The target is a bacterial type II toxin-antitoxin system toxin of the RelE/ParE family.

Target sequence: MFAVVFTRQAKEDLRRLDKPIAQRVLNKIRWLAENISNITPQPLTGPWQGVYKLRVGPYRVLYTLQTQEQQITILLIRHRSEVYKT

Starting nanobody, numbered sequentially along the chain: QVQLVESGGGSVQAGGSLRLSCVASGDTSSIFSMGWFRQAPGKEREGVAALIPVVDITYYADSVKGRFTVSLDNAKNTVYLQMNSLKPEDTALYYCAATKSYAPNWRSAGEYDYWGQGTQVTVSA

Structure prediction before any mutation:
Amino acid sequence: MFAVVFTRQAKEDLRRLDKPIAQRVLNKIRWLAENISNITPQPLTGPWQGVYKLRVGPYRVLYTLQTQEQQITILLIRHRSEVYKT
Amino acid sequence: QVQLVESGGGSVQAGGSLRLSCVASGDTSSIFSMGWFRQAPGKEREGVAALIPVVDITYYADSVKGRFTVSLDNAKNTVYLQMNSLKPEDTALYYCAATKSYAPNWRSAGEYDYWGQGTQVTVSA
């Protein structure tokens, strides 16, 4: 199972979510950590090379992988309408 | 470096209540996941309850749901385990644990990097 680390911004994003939504996000990140070796991560397009997205309802969890360290780094958690503005 | 110190253990008759405290010190702002574990004599250490402080999300083992409650006092860097309706099978050494990462498998002791020394809870018939 990959280790999961949140950046400071990702922690702030998580704190702003309603608690039930935060629970669903954490559950999906758990699923990601358990299954990342068996799936093809979905990359973002354009200038976001090496960044992947995980869909959780209307939200997107943006993350990077450090495969040699077996680590997932959670960068941002945003509504899908906000993902491409940054 | 994070240090954890448990307190509040003791002896109580079945049906009684105890509140355990876990005081965190050191680099406490980096803690992402916390848990309560227990180990009875001759048994494996088991996860009892867990907390993700930033969102105040809690998890409980089925054996303690409805009887035990985790709470957080951020001002004191203290996590509590309120134990009600205690049973003799709750007798164990109780540990507080923490880590700086998300612990997806909250029941697993291997997810946690920092451990207290434990506080004994004894429930007599």

All structures and effects of edits described here are computed, not measured in experiments.

Problem: With the starting nanobody as the baseline, is its Ala109Val variant predicted to bind the target less well?

Solution: No, comparable binding is expected. Neither alanine nor valine at this CDR3 position makes lasting contact with the target, so the added bulk probably has nothing to act on. The baseline stays.

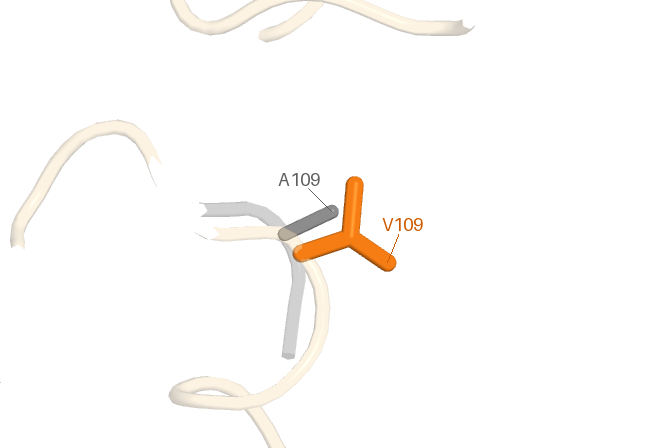
Ala109Val has no target residue near enough to draw; in these close-ups, old side chains are gray, new ones orange and target residues blue. Only one of the repeated predictions is pictured each time, with dashes for its possible hydrogen bonds; the discussion ignores those that don't recur across predictions.

Problem: Imagine a binder that differs from the baseline only by Phe32Glu/Tyr59Phe/Tyr102Ser/Asn105His. How would its predicted affinity compare?

Solution: Predicted affinity is far lower, and no reliable binding arrangement emerges. In the baseline, Phe32 in CDR1 rests against target Phe6, Lys11 and Leu14, while Tyr102 in CDR3 lies against target Val4, Phe6, Leu26, Ile29 and Arg30. Glutamate and serine are poor replacements on such greasy surfaces. Phe59 also lacks the hydroxyl for Tyr59's hydrogen bond to target Gln23, while Asn105 only grazed target Arg30. No single edit can be blamed.

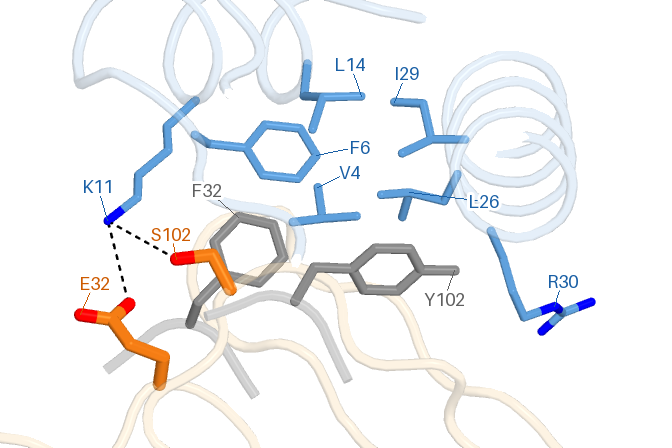
Tyr102Ser and Phe32Glu, with target Val4, Phe6, Lys11, Leu14, Leu26, Ile29 and Arg30.

Problem: Is the Val55Leu variant predicted to be a stronger or a weaker candidate for binding?

Solution: Much weaker, the prediction suggests, with no dependable placement on the target. Val55 in CDR2 sits against Leu14 on a target helix. Leucine is also hydrophobic but reaches farther and branches differently, so this site probably demands a close match in shape.

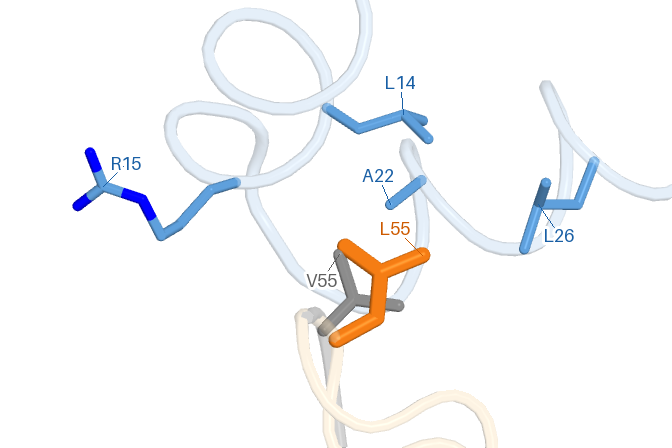
Val55Leu, with target Leu14, Arg15, Ala22 and Leu26.

Problem: Does Phe32Trp/Ile57Asp/Tyr102Trp/Pro104Gln compromise recognition of the target?

Solution: Yes, predicted recognition is severely compromised, leaving no trustworthy complex. The tryptophans may be too large for the spaces Phe32 and Tyr102 fill. Aspartate puts a charge where Ile57 in CDR2 lay against target Lys19, Ala22 and Gln23, and polar glutamine replaces the Pro104 ring beside target Met1 and Arg30. Any of these could contribute.

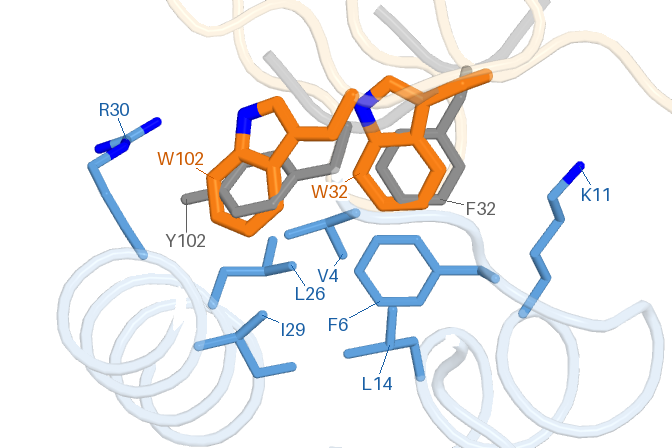
Tyr102Trp and Phe32Trp, with target Val4, Phe6, Lys11, Leu14, Leu26, Ile29 and Arg30.

Problem: How does Ile52Trp/Tyr59Thr/Tyr102Val/Pro104Gln change predicted binding?

Solution: It sharply erodes predicted binding, and the nanobody's position becomes uncertain. Valine probably cannot cover the surface that Tyr102 did, and threonine may fall short of target Gln23. Ile52, which only brushed target Leu26, becomes much bulkier, and the Pro104 ring is again lost. These effects cannot be separated.

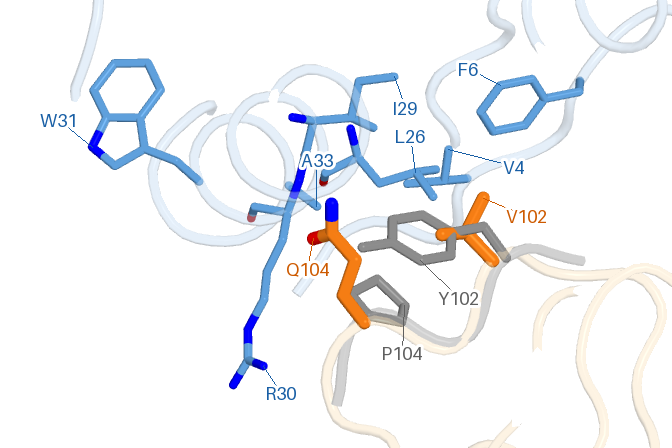
Tyr102Val and Pro104Gln laid onto the baseline's pose, with target Val4, Phe6, Leu26, Ile29, Arg30 and Ala33.

Problem: How does Ser29Asp/Ser101Arg/Tyr102Phe/Ala109Val alter the interaction with the target?

Solution: The predicted interaction is enhanced, and this variant becomes the baseline, carrying all four edits forward. Phe102 keeps the tyrosine's ring contacts and its backbone pairing with target Val4, giving up only a hydrogen bond to the backbone of target Leu26. Arg101 leans on Val5 in the target's strand, which serine merely grazed, plausibly using its long aliphatic stem. Asp29 comes lightly against target Lys11, whose charge it complements. Val109 makes no lasting contact and was neutral alone, so the gain probably lies among the other three.

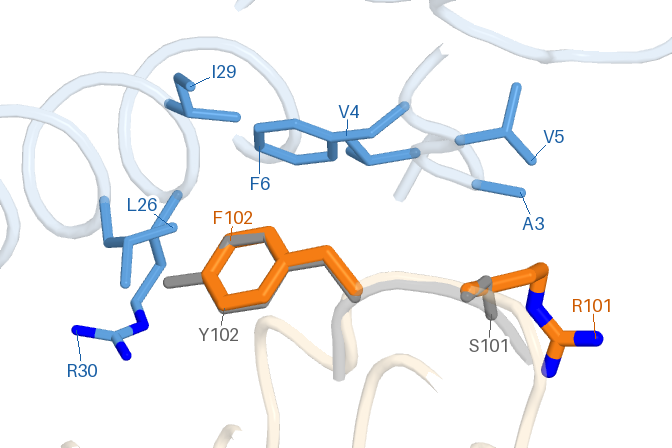
Tyr102Phe and Ser101Arg, with target Val4, Val5, Phe6, Leu26, Ile29 and Arg30.

Problem: Is the Ile57Trp variant expected to bind less well than the baseline?

Solution: Yes, much weaker binding is predicted. Isoleucine nestles against target Lys19, Ala22 and Gln23, whereas tryptophan contacts Gln23 and Leu26. The binder's neighboring Asp56 also loses its backbone hydrogen bond to target Lys19. The large ring appears to disturb the way CDR2 sits on this helix.

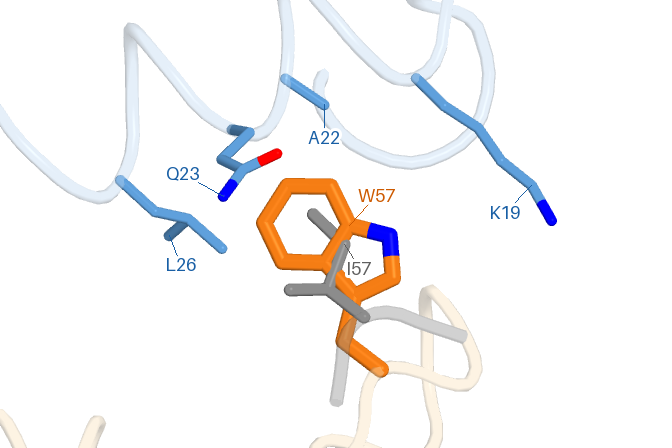
Ile57Trp, with target Lys19, Ala22, Gln23 and Leu26.

Problem: Imagine a binder that differs from the baseline only by Ser30Lys. How would its computed affinity compare?

Solution: Predicted affinity is roughly unchanged. Serine and lysine at this CDR1 position both just skim target Lys11, probably too loosely for the added positive charge to matter. The edit is not kept.

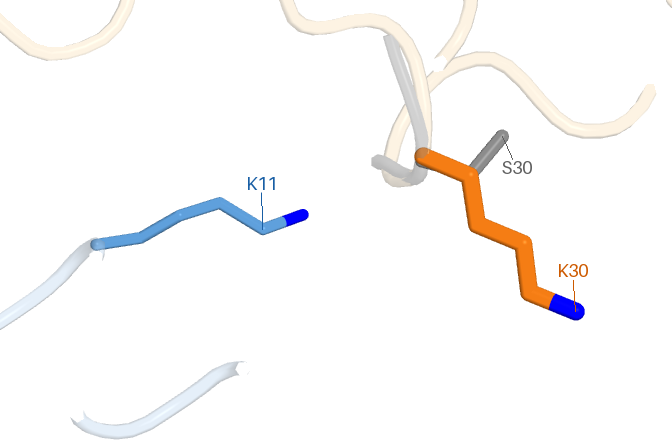
Ser30Lys, with target Lys11.

Problem: Is Val54Asp/Asp56Trp/Ile57Tyr/Tyr59Asn expected to make a stronger or a weaker candidate?

Solution: A far weaker one, by prediction, despite new polar contacts. Asp54 adds a salt bridge to target Arg15, which valine simply rested against. The backbone hydrogen bond of binder residue 56 moves from target Lys19 to Gln23, which the Val55 backbone now also bonds. Tyr57 leaves target Lys19 and Ala22, reaching Leu26 and hydrogen bonding to Asn27 and Arg30. Asn59 bonds to target Arg30 instead of Gln23. CDR2 seems to have slid along the helix, and the new bonds apparently do not repay the lost fit.

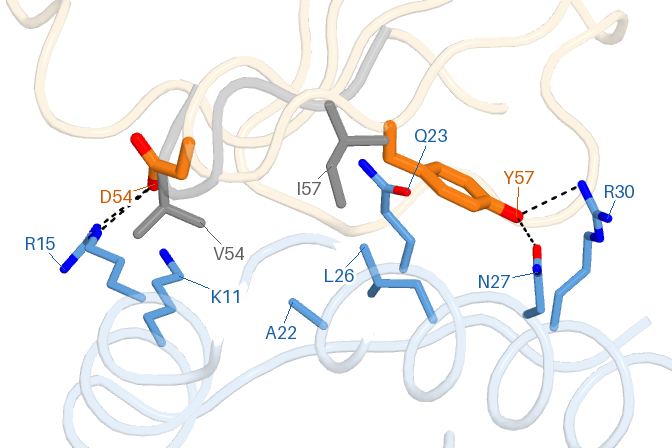
Ile57Tyr and Val54Asp, with target Arg15, Ala22, Gln23, Leu26, Asn27 and Arg30.

Problem: Does Val55Tyr compromise recognition of the target?

Solution: Yes, predicted recognition suffers badly, and no convincing complex forms. In this baseline, Val55 fits against both Leu14 and Ala22 of the target. Together with the leucine result, this suggests there is little room for anything larger.

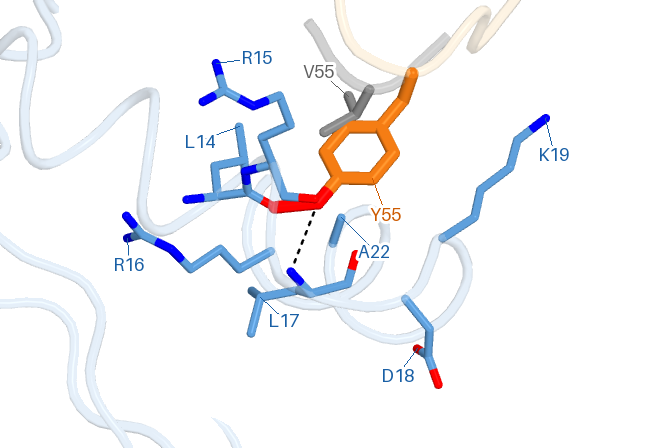
Val55Tyr, with target Leu14, Arg15, Lys19 and Ala22.

Problem: Briefly, how does Asp29Thr/Phe32Tyr/Arg101Lys/Phe102Leu change modelled binding?

Solution: It greatly erodes predicted binding, leaving the placement unresolved. Leu102 lacks the flat ring that lay among the target's hydrophobic residues, and Tyr32 brings a hydroxyl toward target Phe6 and Leu14. Thr29 removes a negative charge near target Lys11, and Lys101 alters the side chain resting on target Val5. Each edit looks modest, and which matters most is unknown.

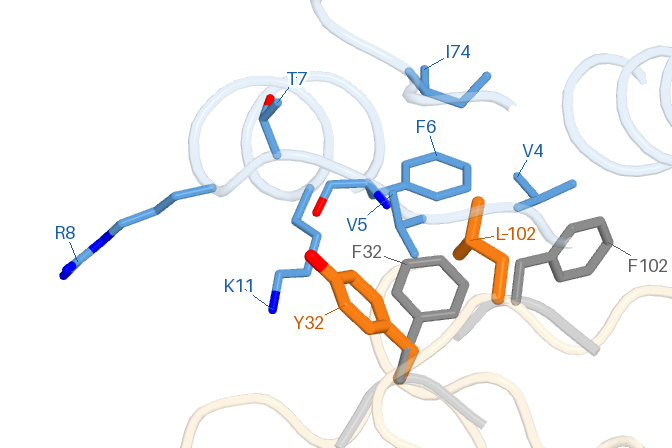
Phe102Leu and Phe32Tyr laid onto the baseline's pose, with target Val4, Val5, Phe6 and Lys11.

Problem: How does Asp56Glu/Ile57Leu/Tyr59Leu/Pro104Asp alter the interaction?

Solution: The predicted interaction is greatly diminished. Glu56 loses the backbone hydrogen bond to target Lys19, Leu57 retains only target Gln23, Leu59 loses its link to that residue, and Val55 leaves target Ala22. Asp104 gives up proline's contacts with target Met1 and Ala33 and the backbone hydrogen bond to Arg30, while placing a negative charge near target Glu34. Looser packing and charge repulsion may both contribute.

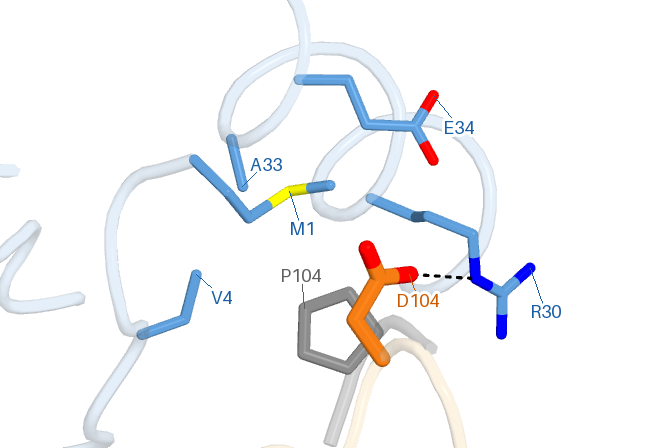
Pro104Asp, with target Met1, Val4, Arg30, Ala33 and Glu34.

Problem: Is Phe32Leu/Val55Ile/Arg101Lys/Phe102His predicted to bind less well than the baseline?

Solution: Yes, far weaker binding is expected, with no credible docked structure. Leu32 removes a ring beside target Phe6, and His102 brings a smaller, polar ring to a hydrophobic patch. Ile55 enlarges a side chain that already seemed tightly enclosed, and Lys101 may sit differently on target Val5. The cause cannot be narrowed to one edit.

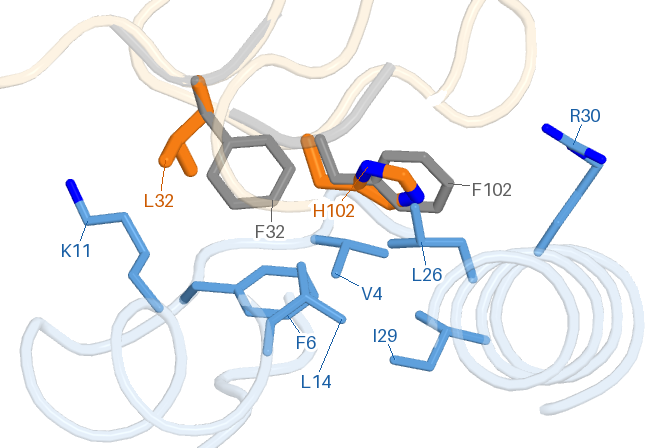
Phe102His and Phe32Leu laid onto the baseline's pose, with target Val4, Phe6, Leu14, Leu26 and Ile29.

Problem: Imagine a binder that differs from the baseline only by Val54Ile/Ile57Thr/Arg101Tyr/Asn105Tyr. How would its predicted affinity compare?

Solution: Predicted affinity is lower. Ile54 reaches target Lys11 as well as Arg15, and Tyr101 extends from target Val5 across Ala3 and Val4. Tyr105, where asparagine only brushed target Met1, settles against Met1 and Arg30 and hydrogen bonds to Glu34. However, Thr57 scarcely reaches target Lys19 and Gln23, Val55 leaves target Ala22, and Pro104 loses its backbone hydrogen bond to target Arg30. These losses seem to outweigh the gains.

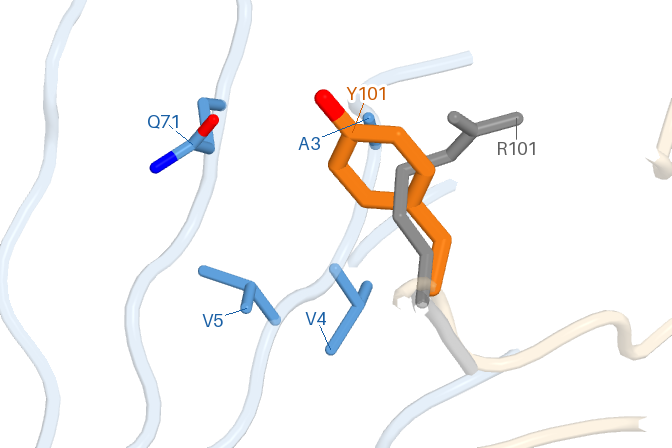
Arg101Tyr, with target Ala3, Val4, Val5 and Gln71.

Problem: Is Asp29Trp/Phe32Trp/Phe102Val/Asn105Tyr expected to make a stronger or a weaker candidate?

Solution: A much weaker one is predicted, without a well-defined complex. Trp32 may crowd target Phe6 and Leu14, while Val102 probably underfills the neighboring patch. Trp29 and Tyr105 add bulk where contact with the target was faint. No edit is isolated here.

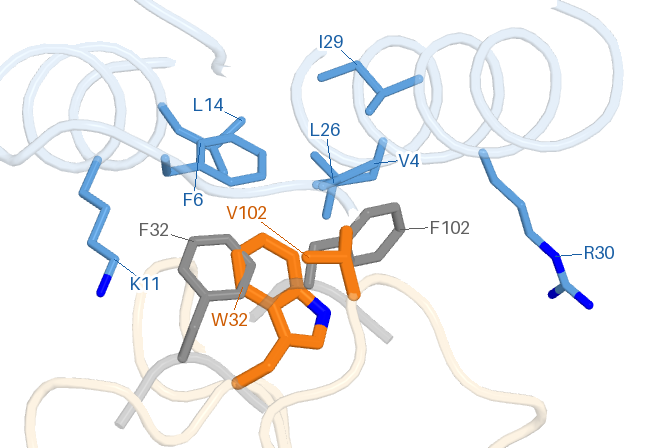
Phe102Val and Phe32Trp, with target Val4, Phe6, Lys11, Leu14, Leu26, Ile29 and Arg30.

Problem: Does Pro104Val compromise recognition of the target?

Solution: No, predicted recognition improves, and this variant becomes the baseline. Valine preserves proline's contacts with target Met1, Arg30 and Ala33 and the backbone hydrogen bond to Arg30, and it also reaches target Val4. Its branched, nonpolar side chain probably fills the space between strand and helix more completely.

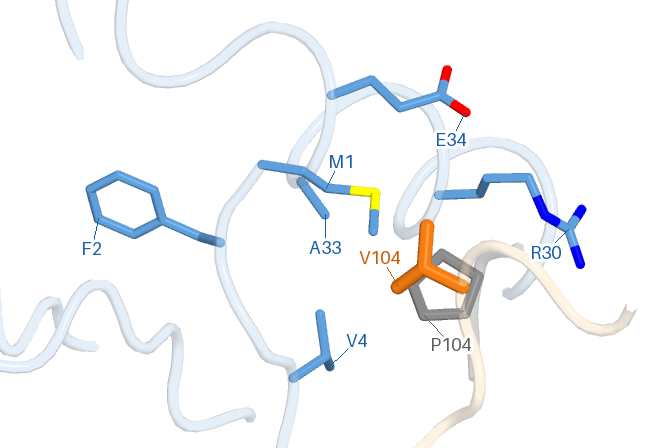
Pro104Val, with target Met1, Val4, Arg30, Ala33 and Glu34.

The best design overall carries Ser29Asp/Ser101Arg/Tyr102Phe/Pro104Val/Ala109Val. It is predicted to bind far better than the starting nanobody, with a confidently modelled interface.

Final sequence: QVQLVESGGGSVQAGGSLRLSCVASGDTDSIFSMGWFRQAPGKEREGVAALIPVVDITYYADSVKGRFTVSLDNAKNTVYLQMNSLKPEDTALYYCAATKRFAVNWRSVGEYDYWGQGTQVTVSA

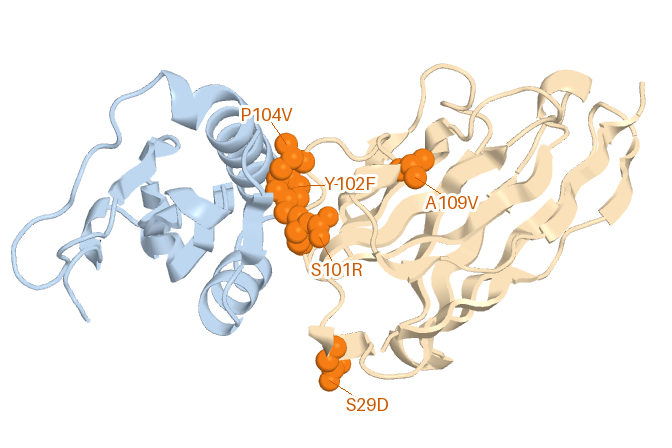
The final complex, with the target pale blue, the binder pale orange and side chains that differ from the start as orange spheres.

The predictions favor a binder that closely covers the hydrophobic surface between the target's first strand and adjoining helices. They favor phenylalanine at binder position 32, against target Phe6, Lys11 and Leu14, and phenylalanine or tyrosine at 102, with its backbone paired to target Val4. Every other replacement at these positions fared badly, though always in combinations that changed other residues too.

Compact hydrophobic side chains are favored around those rings: Val55 against target Leu14 and Ala22, Ile57 along target Lys19 to Gln23, and Val104 beside target Met1, Val4, Arg30 and Ala33. Binder Arg101 and Asp29 belong to the improved design, but their separate value is untested. Backbone hydrogen bonds from binder residues 29 and 31 to target Lys11, 56 to Lys19 and 104 to Arg30 complete the modelled fit. Binder positions 30 and 109 tolerated the edits tried.

The predictions argue against enlarging binder residue 55 or 57 and, less firmly, against an acidic residue near target Glu34. They also disfavor adding contacts at the expense of CDR2's existing fit along the helix.